User: Which surface of the target is the binder meant to cover? The target is a PIG-L deacetylase family protein from Klebsiella pneumoniae, possibly a single domain of it, and the design is a 65-residue minibinder.

Target sequence: MKKWLIISPHADDAELGCGGAMSRAVENDIEVHIAVVTIKGEWHVRNGIYVSSETRKKELTNAMLEAGATLHIINKINDNEDFDLCSSSKSRCVNAIDLLIENIKPDIIFIPVPSFHQEHKWVYECSIAATRTTKNADSPKSVIAYEYPPAGWGDSGS

Starting binder: GPVYDVYIDQYRDADGRIVFDVDVYDPNGESVKRLTFLRPTADQMFETARKMFGRIRVVRYRVHN

Reply: The surface of interest spans parts of the target's beta strands, a neighbouring helix and the surrounding loops, with a mix of nonpolar, polar and charged side chains. All the structures and binding outcomes here are computational estimates, and none has been measured. The starting binder has no reliably predicted placement on the target. It serves as the first working design, meaning the best so far, to which each swap is applied and against which it is judged.

User: What does Leu38Ile do, in the binder's third strand?

Reply: It ranks lower than the starting design. Isoleucine keeps the size and nonpolar character of leucine while moving the branch closer to the backbone. Neither version is placed reliably, so contacts cannot explain the difference.

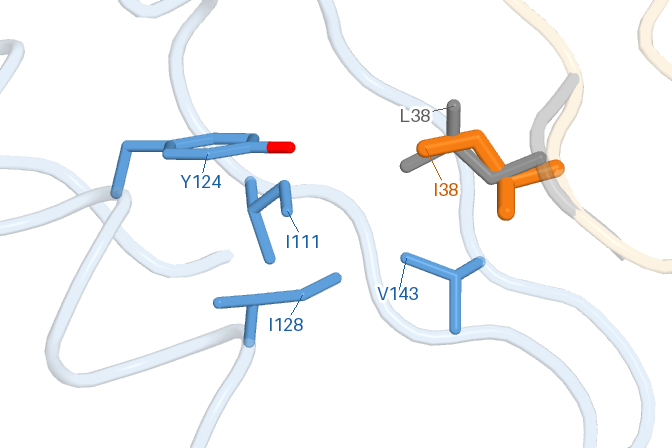
Binder swap Leu38Ile is shown with the old side chain in gray, the new one in orange, and target residues Ile111, Tyr124, Ile128 and Val143 in blue. Dashes in these pictures mark polar contacts in a single prediction; the discussion ignores those that don't recur across predictions.

User: And Arg39Thr, in the loop after that strand?

Reply: This design ranks lower too. A long, positively charged side chain becomes a short, neutral one, and the binder's position is uncertain both before and after.

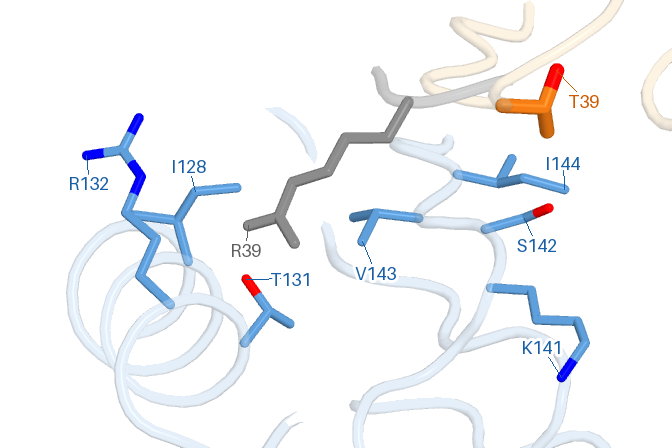
Arg39Thr is drawn with target residues including Arg132, Lys141 and Ser142.

User: How does Phe53Leu fare, in the binder's helix?

Reply: It ranks below the working design. Leucine stays hydrophobic but gives up the aromatic ring. Without a dependable model of the complex, I cannot tie that to any target contact.

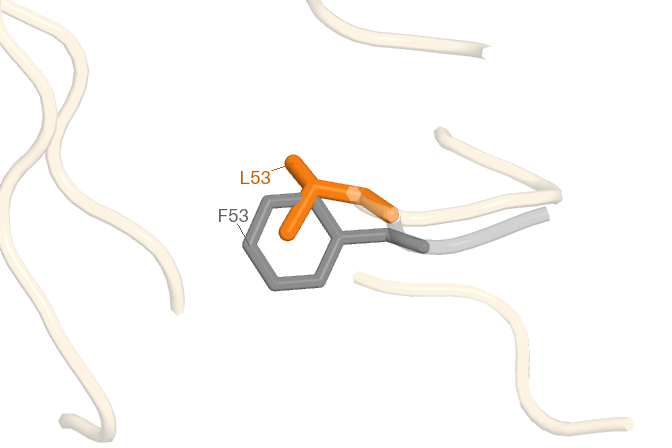
Phe53Leu is shown with the old binder laid onto the new pose and no target residue near enough to draw.

User: What about Leu35Val, in the third strand?

Reply: The ranking falls. Valine generally suits beta strands, though it has less reach than leucine. That preference does not yield a settled placement here, and Leu35 stays.

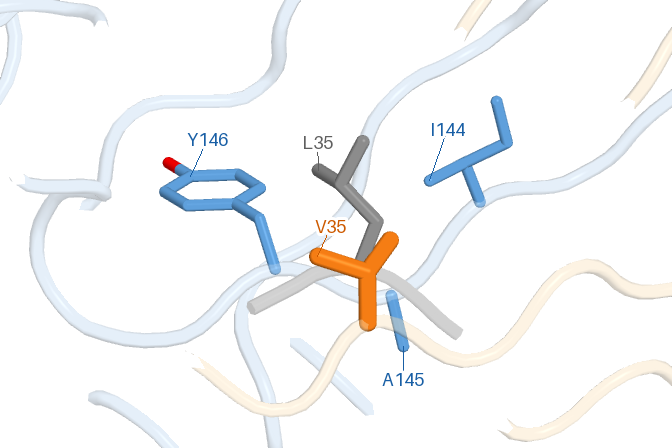
Leu35Val appears with target Ile144, Ala145 and Tyr146.

User: Back in the helix, what happens with Phe53Asp?

Reply: That ranks lower. Aspartate puts a small, negatively charged group in place of a large nonpolar ring. Since leucine also loses here, the ring itself may be useful, but the models are too uncertain to show how.

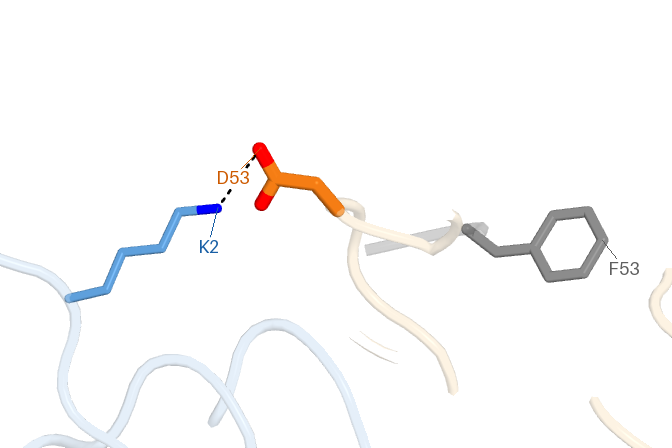
Phe53Asp is shown with target Lys2, the old binder laid onto the new pose.

User: How about Thr48Trp, in the same helix?

Reply: It comes out lower in the ranking. Tryptophan offers far more nonpolar surface than threonine, yet the binder still finds no clear position on the target.

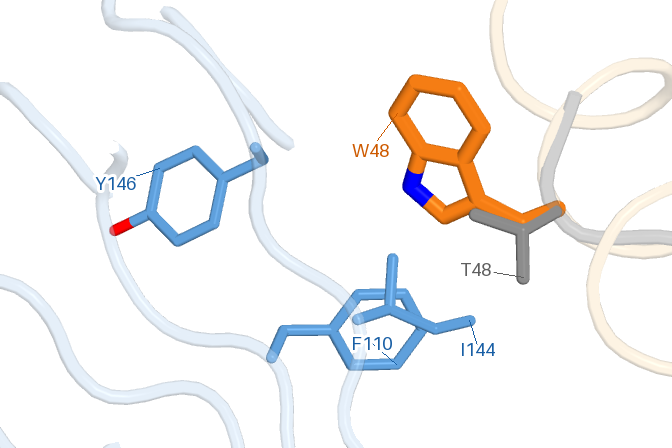
Thr48Trp is drawn with target Phe110, Ile144 and Tyr146, the old binder superimposed on the new pose.

User: What does Met52Gln give, a turn further along?

Reply: A lower-ranked design. Glutamine is about as long as methionine but ends in a polar amide. Neither complex is certain enough to say what that group meets.

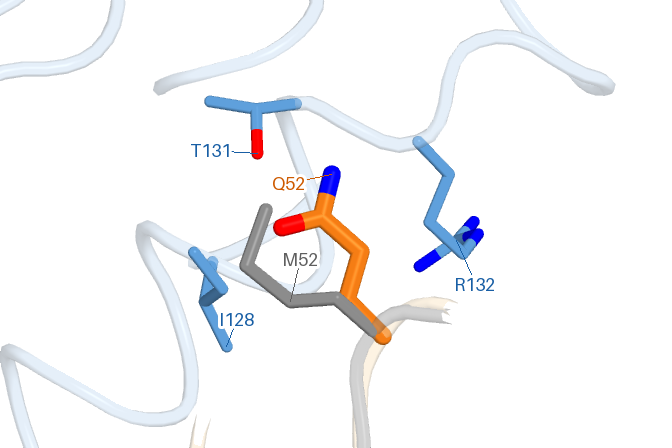
Met52Gln appears with target Ile128, Thr131 and Arg132, the old binder overlaid on the new pose.

User: And Arg39Ala, in the loop?

Reply: It ranks lower, as threonine does at this position. Both swaps remove charge and length, but with the placement unresolved, the cause remains open.

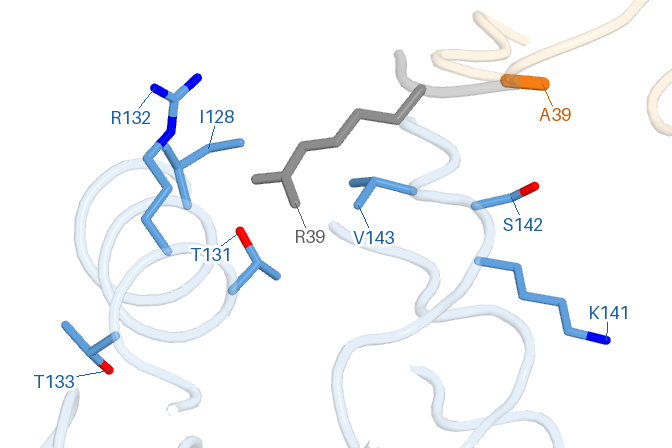
Arg39Ala is shown with target residues including Thr131, Arg132 and Lys141.

User: What about Met52Val, in the helix?

Reply: This one ranks lower, leaving the starting sequence as the working design. Valine is shorter than methionine and less suited to helices. Either could matter, though there are no trustworthy contacts to compare.

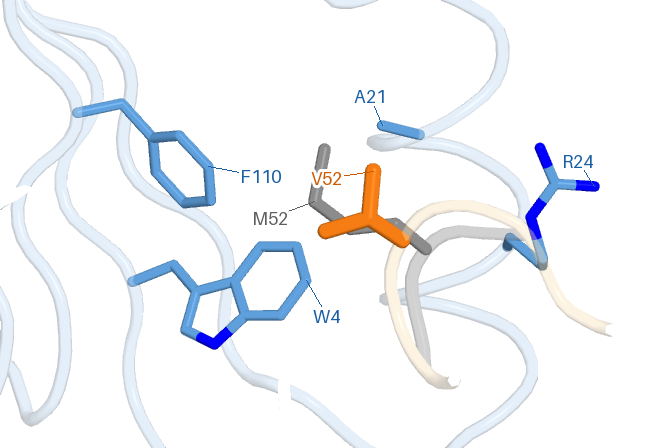
Met52Val is drawn with target Trp4, Ala21, Arg24 and Phe110.

User: How does Lys33Met fare, in the third strand?

Reply: It ranks far higher and becomes the working design. The binder now has a well-defined predicted position, with Met33 resting against the ring of target Tyr148. Methionine keeps a long, flexible chain but lacks lysine's charge, which is costly to bury. A plausible reading is that this lets the end of the strand settle onto a nonpolar patch.

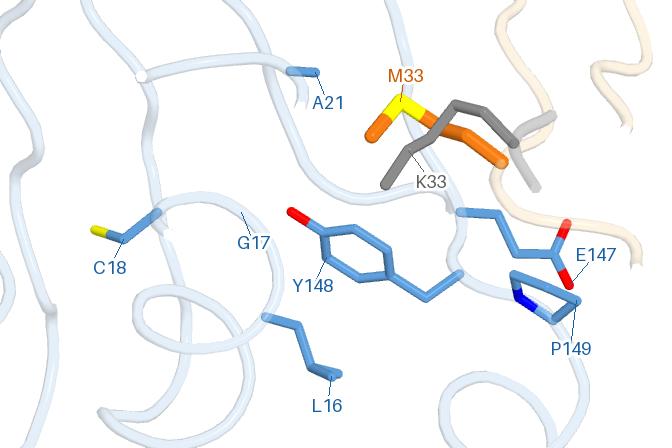
Lys33Met is shown with target residues including Leu16, Glu147, Tyr148 and Pro149.

User: With Met33 in place, what does Leu38Tyr do?

Reply: The design ranks higher, so Tyr38 is carried forward with Met33. At this end of the third strand, Leu38 makes a backbone-to-backbone hydrogen bond with target Val143 and lies against that residue. Tyrosine keeps both interactions and also reaches target Ala145. Its broad ring probably covers more of the target strand without disturbing the backbone pairing.

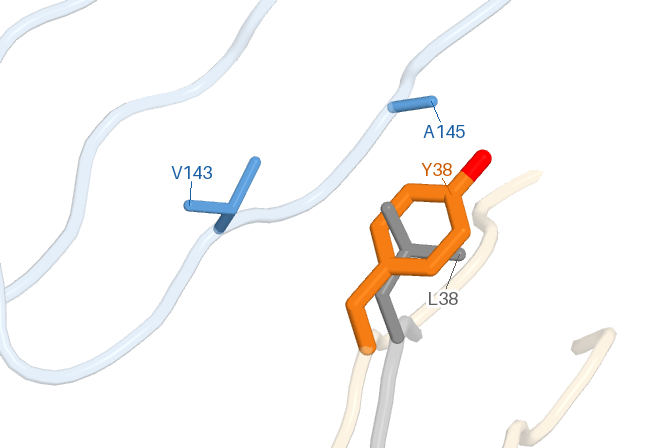
Leu38Tyr appears with target Val143 and Ala145.

User: What happens with Thr48Gln, in the helix?

Reply: It ranks far lower and is dropped. Thr48 touches target Trp4 and Ile108. Glutamine keeps the Ile108 contact and adds a hydrogen bond to target Ser142, but loses Trp4. Nearby, binder Lys51 loses its backbone hydrogen bonds to target Ala25 and Asn28, along with its packing against Asn28. The longer side chain may shift the binder's helix, at a cost that the new hydrogen bond does not repay.

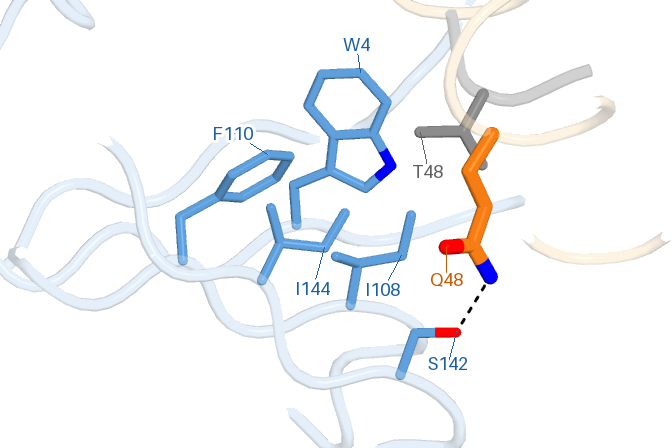
Thr48Gln is drawn with target Trp4, Ile108, Phe110, Ser142 and Ile144.

User: And Leu35Trp, in the third strand?

Reply: The ranking drops sharply. Leu35 nestles against target Ile144 and Tyr146, whereas with tryptophan the binder can no longer be placed reliably. The double ring is probably too bulky for that space, even though the surroundings favor a nonpolar group.

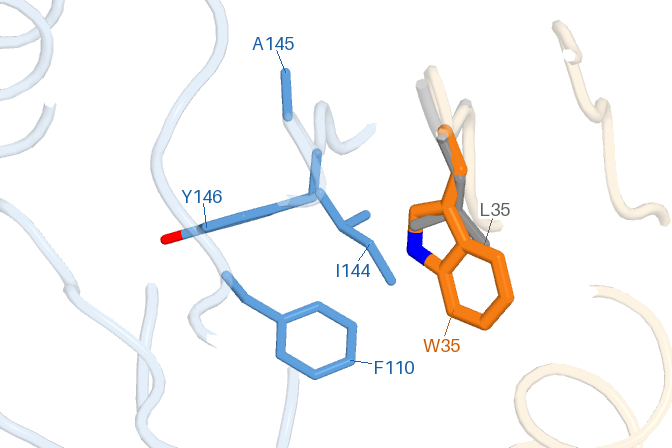
Leu35Trp is shown with target Phe110, Ile144, Ala145 and Tyr146.

User: What does Met52Arg do in the helix?

Reply: It ranks far below the working design. Met52 sits among target Trp4, Ala21 and Phe110, while its backbone hydrogen-bonds to target Arg24. With arginine, the predicted complex becomes uncertain. Putting a positive charge into this hydrophobic patch, close to another arginine, is a likely cause.

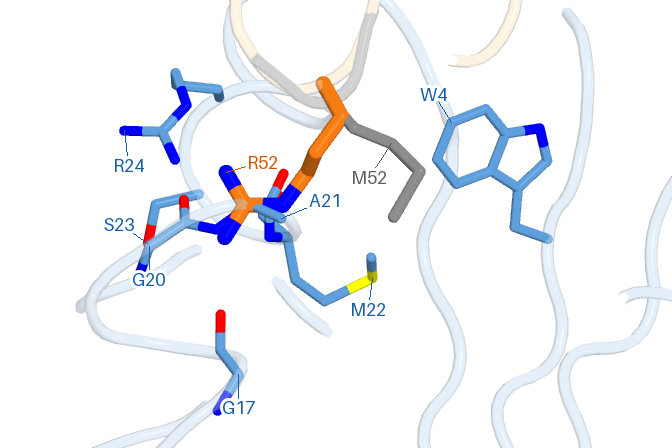
Met52Arg is laid onto the earlier design's pose, with target residues including Trp4, Ala21 and Arg24.

User: How about Arg34Tyr, in the third strand?

Reply: That design ranks far lower. Arg34 pairs with target Glu147 through a backbone hydrogen bond, and tyrosine keeps the bond while adding packing against Glu147, so the contacts do not explain the fall. Losing a positive charge near the glutamate might contribute, although the working design shows no salt bridge there.

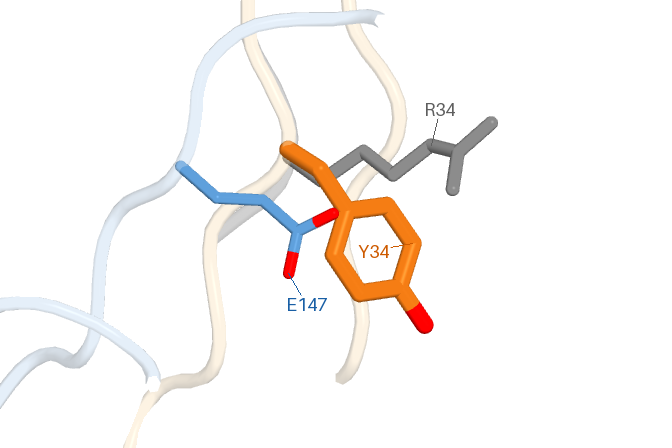
Arg34Tyr appears with target Glu147.

User: And Leu35Ala, next door?

Reply: It also ranks much lower. Alanine still touches target Tyr146 but no longer reaches Ile144, and binder Met33 loses its contact with target Tyr148. Meanwhile, binder Arg34 gains a salt bridge with target Glu147, and binder Arg39 gains a hydrogen bond to the backbone of target Pro140. Those polar gains apparently cannot replace the nonpolar packing. Taken with the valine and tryptophan results, this suggests that position 35 needs a side chain close to leucine in size and shape.

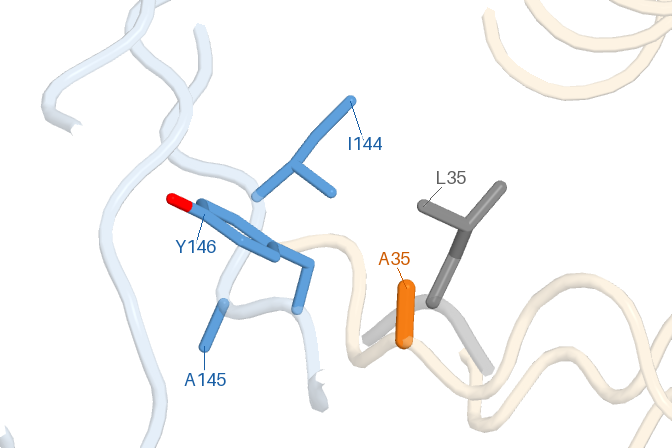
Leu35Ala is drawn with target Ile144, Ala145 and Tyr146.

User: What does Pro40Phe give, in the loop between the strand and the helix?

Reply: A higher-ranked design, and Phe40 joins Met33 and Tyr38 in the working design. Proline makes no consistent contact with the target, whereas phenylalanine lies against target Met1, Ile108, Ser142 and Ile144. Binder Arg39 also gains packing against target Lys141 and a hydrogen bond from its backbone to Ser142. In exchange, binder Thr48 loses target Ile108, and binder Phe53 loses target Ala21. The ring seems to cover a largely hydrophobic patch, and removing proline's backbone constraint may also help the loop adjust.

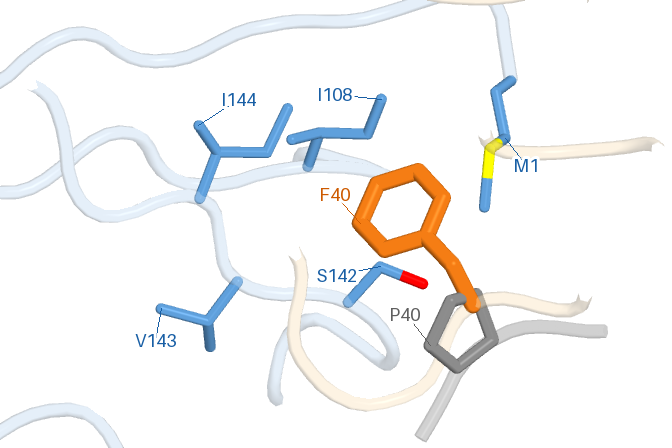
Pro40Phe is shown with target Met1, Ile108, Ser142, Val143 and Ile144.

User: How does Ser31Trp fare, in the loop before the third strand?

Reply: It ranks about the same, so Ser31 stays. Serine touches target Pro149, and tryptophan extends that contact to Glu147 and Tyr148. The added surface brings no clear predicted benefit, perhaps because a ring at the edge of the interface remains partly exposed.

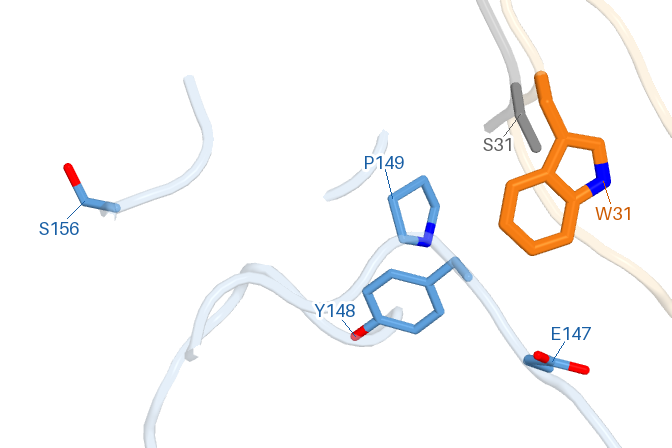
Ser31Trp appears with target Glu147, Tyr148, Pro149 and Ser156.

User: And Arg39Met, in the loop beside Phe40?

Reply: The ranking is essentially unchanged, and Arg39 is kept. Methionine loses the packing against target Lys141 but retains the backbone hydrogen bond to target Ser142. In this setting the backbone may matter more than the charge. Threonine and alanine both rank lower in the starting binder, however, so it does not follow that any side chain will do.

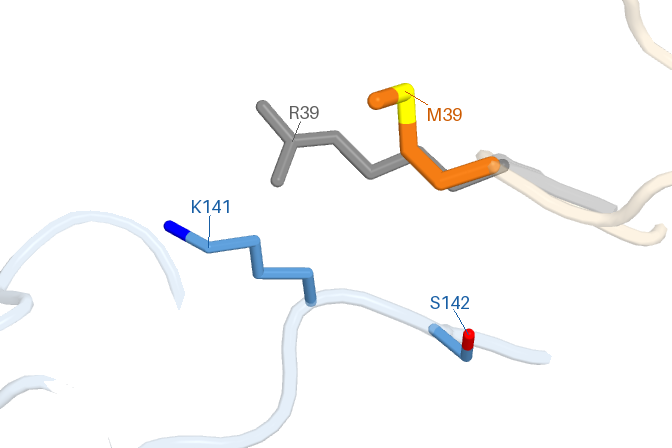
Arg39Met is drawn with target Lys141 and Ser142.

User: Which design is best overall?

Reply: Lys33Met/Leu38Tyr/Pro40Phe, which ranks far higher than the start and has a confidently predicted interface.

Its sequence is: GPVYDVYIDQYRDADGRIVFDVDVYDPNGESVMRLTFYRFTADQMFETARKMFGRIRVVRYRVHN

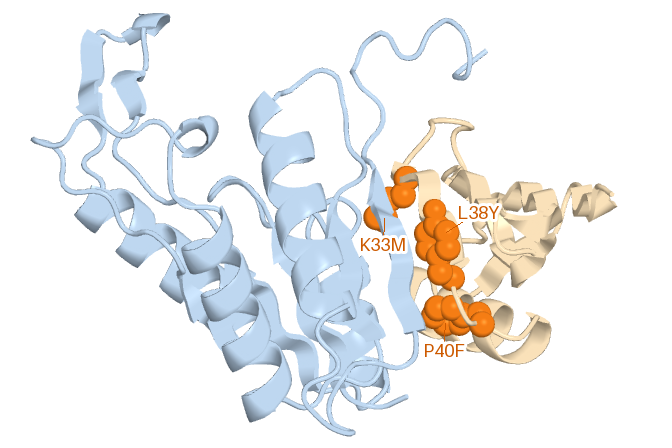
The whole final complex is shown with the target in pale blue, the binder in pale orange, and the side chains that differ from the start as orange spheres.

User: What does this target want from a binder?

Reply: The predictions favor a binder strand paired with the target's own. Backbone hydrogen bonds link binder Arg34, Thr36 and Tyr38 to target Glu147, Ala145 and Val143, respectively, and nonpolar or aromatic side chains surround that pairing. Position 33 does best with uncharged methionine against target Leu16 and Tyr148, and position 35 with leucine against Ile144 and Tyr146. Binder Phe37 also meets Ile144, while an aromatic ring at position 40 covers target Met1, Ile108 and Ile144. Tyrosine is favored at position 38, over target Val143, although its Ala145 contact is absent from the final model.

The binder's helix supplies the other part of the interface. Here the predictions favor compact threonine at position 48 against target Trp4, and flexible, nonpolar methionine at position 52 among target Trp4, Ala21 and Phe110. Binder Lys51 lies along target Trp4, Asn28 and Ile30, with a backbone hydrogen bond to Ala25.

They disfavor a positive charge at binder position 33 or 52, a larger or smaller side chain at 35, glutamine or tryptophan at 48, and tyrosine in place of Arg34. An extra hydrogen bond, salt bridge or ring contact does not by itself improve predicted binding, especially when the existing hydrophobic fit is disturbed.